Designing a nanobody against a dinitrogenase iron-molybdenum cofactor biosynthesis protein

The starting design is a nanobody of 125 residues, modelled with its three binding loops (CDRs) against a dinitrogenase iron-molybdenum cofactor biosynthesis protein from Thermodesulfobacteriota. The target sequence may represent just one domain of that protein. Every structure here is computed, and each change in binding reflects how a structure prediction model rates the variant's interface, with nothing measured.

Target: MATGPDAADPGIAHFPTPRRYTMRIAIASTDGKSVNEHFGRTLQFWIYDLGPDGVRFVAARPVTPLSTGDPHHPFDEGRFAGIAEAIEDCRRVYCARIGDRPAAELAARGIEVVVQPGPLPAAP

Starting nanobody: QVQLVESGGGLVQAGGSLRLACIASGRIFSNYVIAWFRQAPGKEREFVAAIFWSGRRTYYGESVKGRFTISRDNAKNTVYLQMNRLKPEDTAVYFCAAGRPLYGGILEEDEVKFWGQGTQVTVSS

A model of the two together, with the target as the first chain:
């Protein structure tokens, strides 16, 4: 059975790699306890493996927020690339809000966007 | 239509090295995980290696881990498979593949959307 980047994702605790019937998800969150951040403003994504038994924490991955407040260049491709790298192994991202352009870019990569503020998901 | 084109196959002595290349159209290159599979005569096709678009997340089959390296060159829309310390057991047709893995790592064969035509690698003892 192959595992993540050579053994495990960099910067994560010693949790097992995803099993075939679990889904890796990213949560835009201030504290990892609820979905409470805008995709473009979160300071980190909280990574979980979501399965029949609920969520299992994998890592918190810091990012440079997508939103800079620069009206001249509202979509920063470099910042998006950094965020996309942080969640590229995730099938879904949960957030409280997301702009149209980031949502389209994630969809192009097959990453499902779920706009669902509130408790962490309990099942896929 | 989008295409994947393999090159670099050939005949090599055991212990030798070979570098395969997979040139992908820009849409495939930017939007899919690129992987290598291989199929030896009389065997099931097996996963060899995969690389995500950042180039930082890579996955390897157990039989090739430590000997093969997958990499990408965004300027050339190309993914490479560097194969070192080749063994007769590595003899196979190697296929470039593009898809979207559901489980965050290994690209399963049923998740592949595009296949290349394959390139033969033969390792003589």
């Amino acid at each position: 059975m192959a595992t993540g980047p050579d053994a495990a994702d960099p910067g994560i605790a010693h949790f097992p790699t995803p099993r075939r019937y679990t889904m890796r998800i990213a949560i835009a969150s201030t504290d990892g306890k609820s979905v409470n951040e805008h995709f473009g403003r979160t300071l980190q994504f909280w990574i979980y493996d979501l399965g029949p038994d609920g969520v299992r924490f994998v890592a918190a991955r810091p990012v440079t927020p997508l939103s800079t407040g620069d009206p001249h260049h509202p979509f920063d491709e470099g910042r998006f690339a950094g965020i996309a790298e942080a969640i590229e192994d995730c099938r879904r991202v949960y957030c409280a809000r997301i702009g149209d352009r980031p949502a389209a870019e994630l969809a192009a990569r097959g990453i499902e966007v779920v706009v669902q503020p509130g408790p962490l998901p309990a099942a896929p | 239509q989008v295409q994947l084109v393999e090159s670099g196959g050939g005949l090599v002595q055991a212990g030798g090295s070979l570098r395969l290349a997979c040139i992908a159209s820009g849409r495939i290159f930017s939007n899919y995980v690129i992987a290598w599979f291989r199929q030896a005569p009389g065997k099931e096709r097996e996963f060899v290696a995969a690389i995500f678009w950042s180039g930082r997340r890579t996955y390897y089959g157990e039989s090739v881990k430590g000997r093969f390296t997958i990499s990408r060159d965004n300027a050339k829309n190309t993914v490479y498979l560097q194969m070192n310390r080749l063994k007769p057991e590595d003899t196979a047709v190697y296929f470039c593949a593009a898809g979207r893995p559901l489980y965050g790592g290994i690209l399963e064969e049923d998740e592949v959307k595009f296949w290349g035509q394959g390139t033969q690698v033969t390792v003589s003892s």

Residues are numbered sequentially along each chain, without an antibody numbering scheme.

CDR2 faces an acidic patch on the target, formed by Glu85 in a helix and Glu88 and Asp89 in the following loop. The binder's Arg56 forms a salt bridge with Glu85, and its Arg57 pairs with Glu88 and Asp89. Ser54 hydrogen-bonds to Glu88, with the rings of Phe52 and Trp53 packed alongside. Asn31 in CDR1 rests against the target's Ala108. CDR3 stretches from the target's Arg109 and Gly110, past Arg91, to Arg20 and Thr22 nearer its N-terminus.

1. With Arg56Gly in CDR2, the design is expected to be a weaker binder than the start. The arginine lies against the target's Glu85 and pairs with its charge. Glycine has no side chain to do either, and it makes the loop more flexible. The variant has no reliable pose, so the lost salt bridge is only a likely explanation. The start remains the running best.

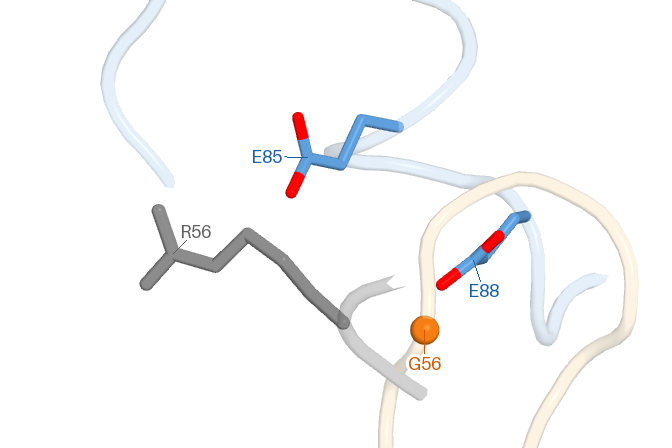
Arg56Gly near the target's Glu85 and Glu88, with the old side chain in gray, the new residue in orange and target residues in blue. Here and below, any dashes link polar atoms that lie close in one sampled model; the description keeps to bonds found in a majority of the models.

2. Arg57Phe, also in CDR2, gives what is expected to be a much weaker binder. Besides its salt bridges to the target's Glu88 and Asp89, Arg57 donates a hydrogen bond to the backbone of Glu85. Phenylalanine offers bulk but no charge or side-chain donor, which probably suits this acidic site poorly. The model cannot place the variant with confidence, and the mutation is dropped.

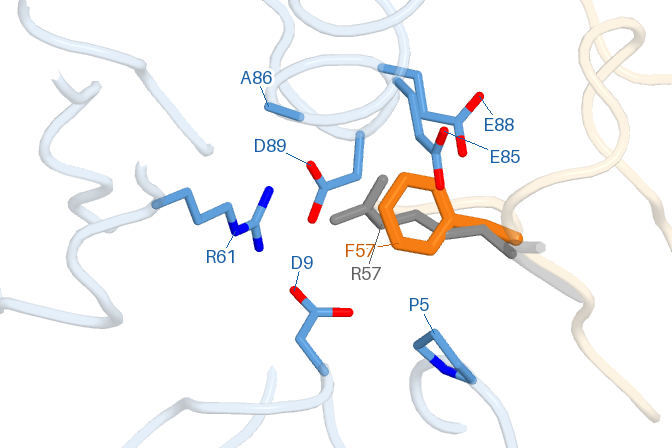
Arg57Phe laid onto the earlier design's pose, with target residues including Arg61, Glu85, Glu88 and Asp89.

3. The design carrying Arg100Trp in CDR3 is expected to be a stronger binder. The arginine hydrogen-bonds to the backbone of the target's Ala108 and lies against Arg109 and Gly110. In a shifted pose, tryptophan still covers Arg109 and Gly110, hydrogen-bonds to the backbone of Arg109, and reaches Arg91, where its own backbone forms a hydrogen bond. The binder's Leu102 also gains a backbone-to-backbone hydrogen bond with the target's Arg24. A broad, neutral ring plausibly fits between target arginines better than another positive charge does. This becomes the running best.

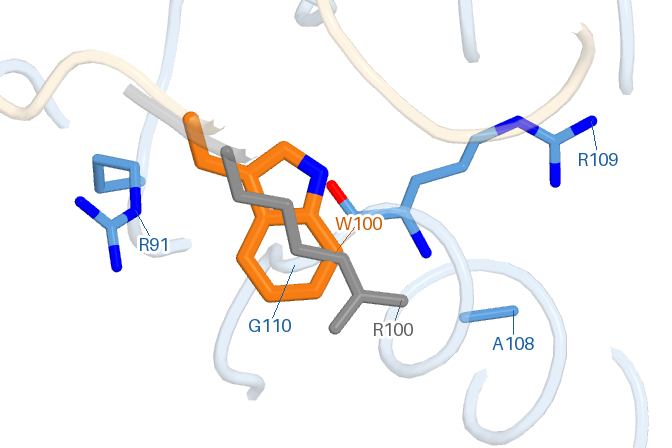
Arg100Trp beside the target's Arg91, Ala108, Arg109 and Gly110.

4. Adding Asn31Asp in CDR1 is expected to make a weaker binder than the running best. Both side chains rest on the target's Ala108, and they are nearly the same shape, although aspartate carries a negative charge. The visible difference lies elsewhere: the pose moves, and the binder's Trp100 loses its packing and hydrogen bond with the target's Arg91. That movement may account for the result, since the local contact does not. Asn31 stays.

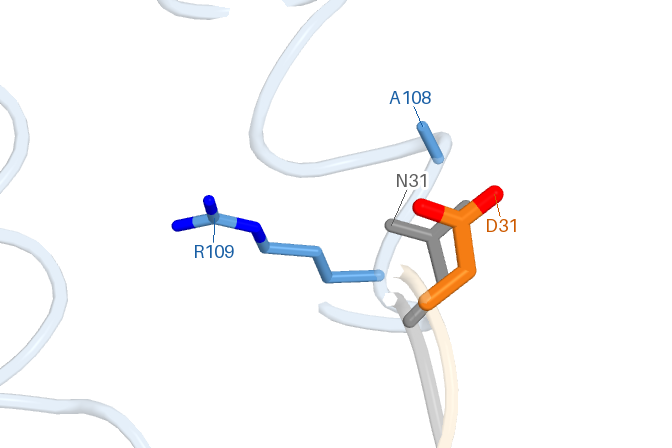
Asn31Asp next to the target's Ala108 and Arg109.

5. A stronger binder is expected from Leu102Arg in CDR3. Like leucine, arginine packs against the target's Arg91 and keeps the backbone hydrogen bond with Arg24. The binder's Tyr103 trades contact with the target's Thr22 for Tyr21, while Trp100 gives up its hydrogen bond to Arg91. No salt bridge appears, and these contacts do not clearly explain the gain. Arg102 joins Trp100 in the running best.

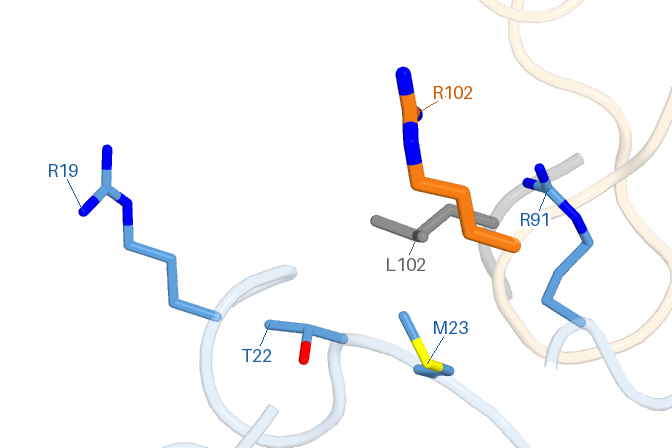
Leu102Arg with the target's Arg19, Thr22, Met23 and Arg91.

6. Gly104Val and Glu108Phe, made together in CDR3, are expected to yield a much stronger binder. In the running best, neither position touches the target consistently. Now Val104 packs against the target's Arg24 and forms a backbone-to-backbone hydrogen bond with Thr22, and Phe108 meets the target's Tyr21. As the pose adjusts, the binder's Tyr103 regains Thr22 and leaves Asp49, Arg102 loses its backbone bond to Arg24, and Asn31 draws away from the target's Ala108.

Valine favors an extended backbone and may steady the loop for pairing, while phenylalanine offers the tyrosine an aromatic partner. Either or both could be responsible, so the credit goes to the pair, and both are carried forward.

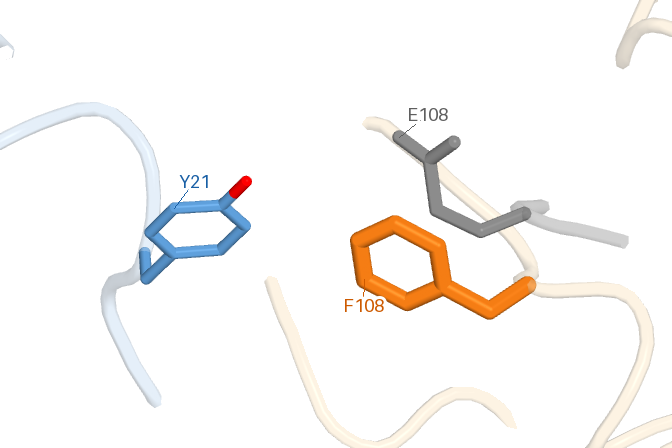
Glu108Phe in the binder, beside the target's Tyr21.

7. Ser30Asn with Asn31Tyr in CDR1 leaves the design expected to bind about as well as the running best. The original residues only graze the target, Ser30 at Arg109 and Asn31 at Ala108 and Arg109. The larger Tyr31 settles against both of those target residues, while Asn30 makes no lasting contact. Extra packing at this edge seems to add little, unless the two mutations offset each other. Neither is kept.

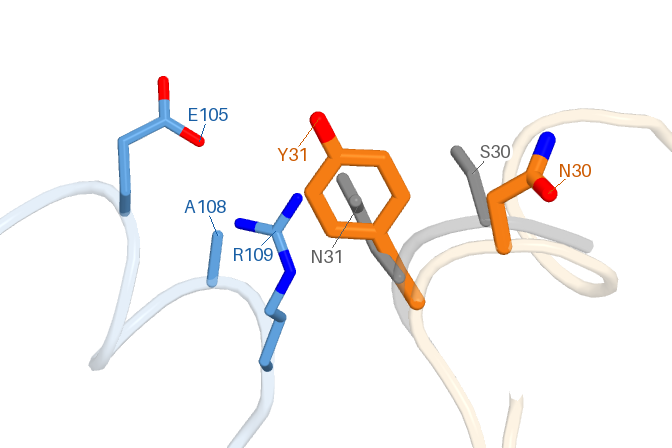
Ser30Asn and Asn31Tyr near the target's Glu105, Ala108 and Arg109.

8. Combining Phe52Ile in CDR2 with Phe108Arg in CDR3 is expected to produce a much weaker binder. Isoleucine still touches the target's Glu88 and Asp89, as phenylalanine does, but the binder's Arg108 fails to hold the contact with Tyr21. The binder's Asn31 returns to the target's Ala108, and Arg102 comes close to the target's Arg92, a like charge. Losing the aromatic pairing is a plausible cause, although a poorer fit of isoleucine could matter too. Both phenylalanines stay.

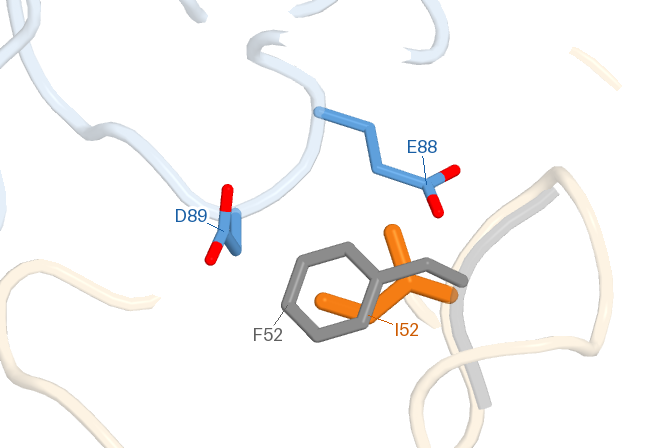
Phe52Ile against the target's Glu88 and Asp89.

9. Phe52Trp on its own is expected to give a weaker binder. Tryptophan keeps the packing against the target's Glu88 and Asp89 and adds a hydrogen bond to the backbone of Glu88. The pose shifts, however, bringing the binder's Asn31 back onto the target's Ala108. Perhaps the larger ring fits only by displacing the nanobody, though the contacts show no obvious loss. An added hydrogen bond does not guarantee a better interface, and Phe52 is retained.

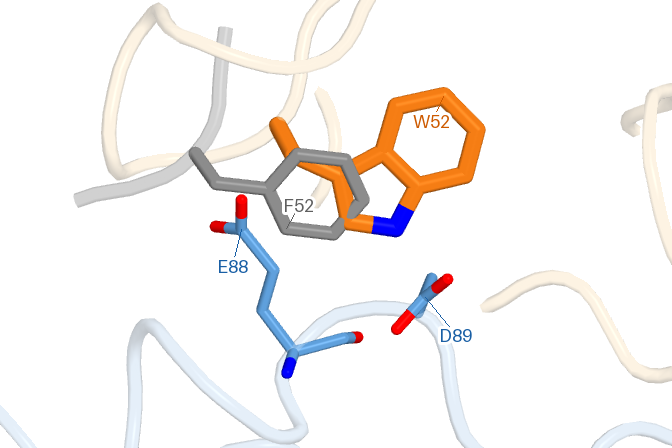
Phe52Trp against the target's Glu88 and Asp89.

10. With Arg57Asp in CDR2, a much weaker binder is expected. The mutation replaces the partner of the target's Glu88 and Asp89 with a short side chain of their own charge, and it makes no stable contact. The nanobody repositions: Phe52 and Trp53 leave Glu88, and Trp53 also leaves Arg109. CDR1 moves in, with Phe29 on Arg109 and Ser30 and Asn31 at Glu88, but this apparently cannot make up for the loss. The running best stands.

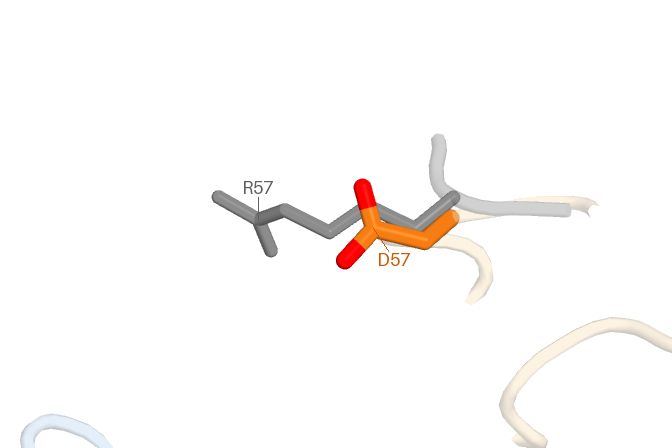
Arg57Asp, with the old binder laid onto the new pose and no target residue near enough to be drawn.

11. The pair Asn31Phe in CDR1 and Arg57Glu in CDR2 is expected to be a much weaker binder. Asn31 only brushes the target's Ala108 and Arg109, whereas Arg57 is closely engaged with the acidic patch. No trustworthy pose emerges, so the new contacts are unknown. Charge reversal at position 57 is the likelier cause, given design 10, but the effect of Phe31 cannot be separated. Both mutations are discarded.

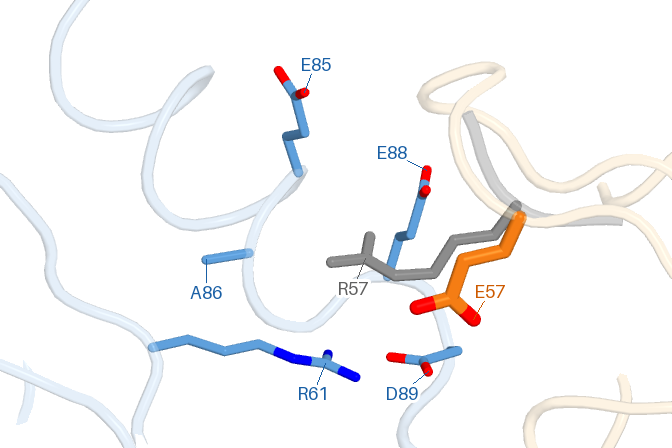
Arg57Glu laid onto the earlier design's pose, with the target's Arg61, Glu85, Glu88 and Asp89.

12. Asn31Asp in CDR1, together with Tyr103Trp in CDR3, is expected to be neither a stronger nor a weaker binder. Aspartate skims the target's Ala108 and Arg109 just as asparagine does, and tryptophan covers the same stretch as tyrosine, from Tyr21 to Met23. Position 103 appears to accept either ring. The cost of Asp31 in design 4 is not evident here, perhaps because position 31 now sits farther from the target, or because Trp103 masks it. The running best is unchanged.

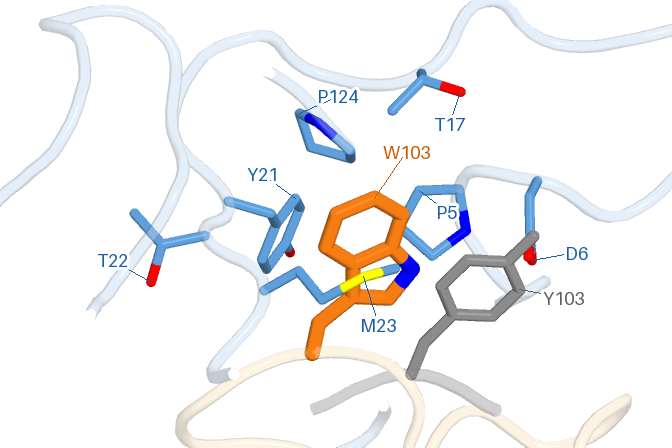
Tyr103Trp with target residues including Tyr21, Thr22 and Met23.

13. Arg57Pro in CDR2 is expected to make the nanobody a much weaker binder. Proline restricts the backbone, has none of arginine's reach or charge, and stays out of regular contact with the target. The pose changes as in design 10: the binder's Phe52 and Trp53 come off the target's Glu88, and CDR1 takes their place. Since a neutral residue has the same effect as an acidic one, losing arginine's interactions probably matters more than repulsion. Arg57 stays.

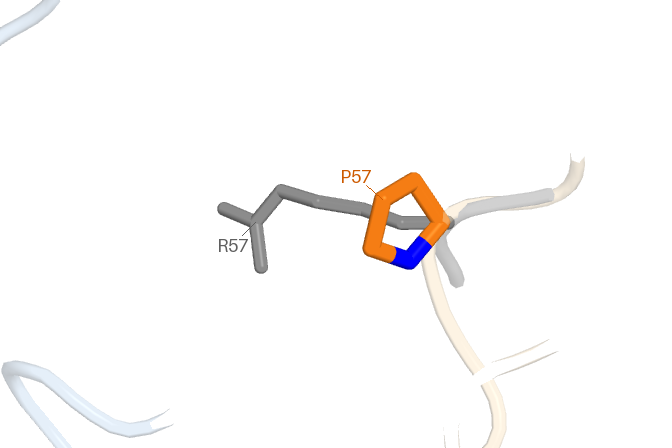
Arg57Pro, with the old binder laid onto the new pose and no target residue within drawing range.

14. Ser54Asn and Arg56Lys, both in CDR2, together give a design expected to be a much weaker binder. Lysine preserves the packing and salt bridge with the target's Glu85. Asparagine also touches Glu85 and keeps the backbone hydrogen bond to Glu88, but the one made by serine's hydroxyl is gone. That loss may be important, as may the exchange of arginine's broad charged group for a compact amine. The design cannot distinguish the two, and neither mutation is adopted.

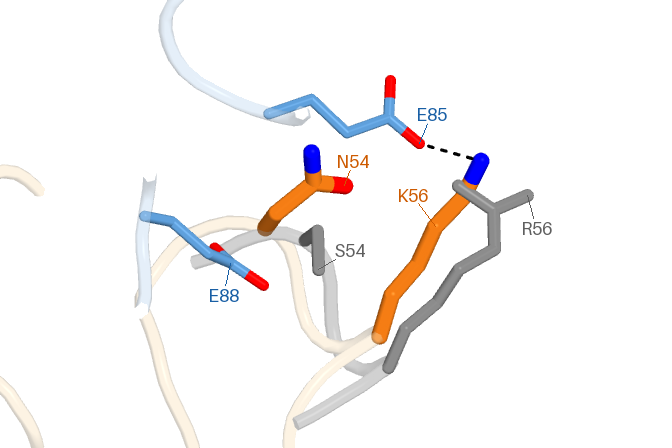
Ser54Asn and Arg56Lys beside the target's Glu85 and Glu88.

15. From Arg57Lys in CDR2, the expected result is a much weaker binder. Lysine keeps the salt bridge to the target's Asp89 but loses the one to Glu88, along with the hydrogen bond to the backbone of Glu85. It lies near the target's positive Arg61, as arginine does, and now near Arg24 too. Again Phe52 and Trp53 leave Glu88 as CDR1 moves in. Charge alone seems insufficient: arginine's flat guanidinium group can engage several acceptors at once, which no replacement tried here reproduces. The mutation is dropped.

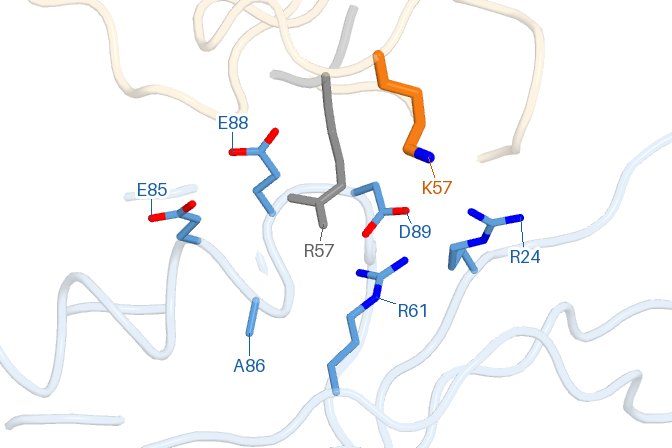
Arg57Lys with target residues including Arg24, Arg61, Glu85, Glu88 and Asp89.

The overall best is design 6, which carries Arg100Trp, Leu102Arg, Gly104Val and Glu108Phe, all in CDR3. Its interface is predicted with confidence, and it is expected to be a much stronger binder than the start.

Final nanobody: QVQLVESGGGLVQAGGSLRLACIASGRIFSNYVIAWFRQAPGKEREFVAAIFWSGRRTYYGESVKGRFTISRDNAKNTVYLQMNRLKPEDTAVYFCAAGWPRYVGILFEDEVKFWGQGTQVTVSS

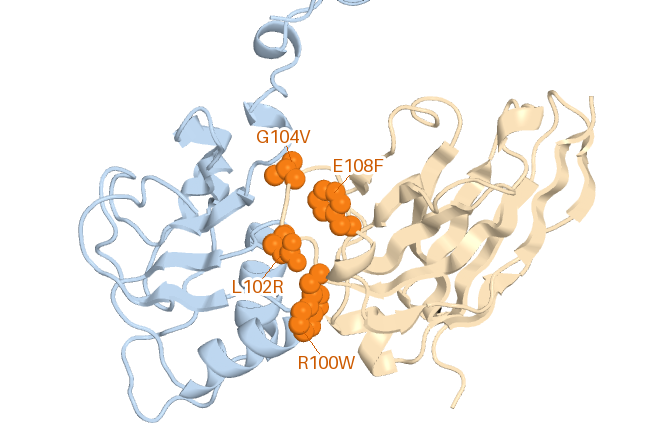
The whole final complex, with the target in pale blue, the binder in pale orange and the side chains that differ from the start as orange spheres.

On the target's acidic patch of Glu85, Glu88 and Asp89, the predictions favor the original CDR2. Binder position 57 needs arginine specifically. Arg56 and the small hydroxyl side chain of Ser54 are best kept, with Phe52 and Trp53 packed against Glu88.

In CDR3, the predictions favor tryptophan at 100 over the target's Arg109 and Gly110, arginine at 102 against Arg91, and an aromatic ring at 103 along Tyr21 to Met23. They also favor Val104 and Phe108 as a pair, supplying backbone pairing with Thr22 and packing on Arg24 and Tyr21. The CDR1 mutations tried offer no predicted gain. The changes to avoid are any replacement of Arg57, even by lysine, stripping the side chain from position 56, enlarging Phe52, and the combinations Ser54Asn with Arg56Lys and Phe52Ile with Phe108Arg.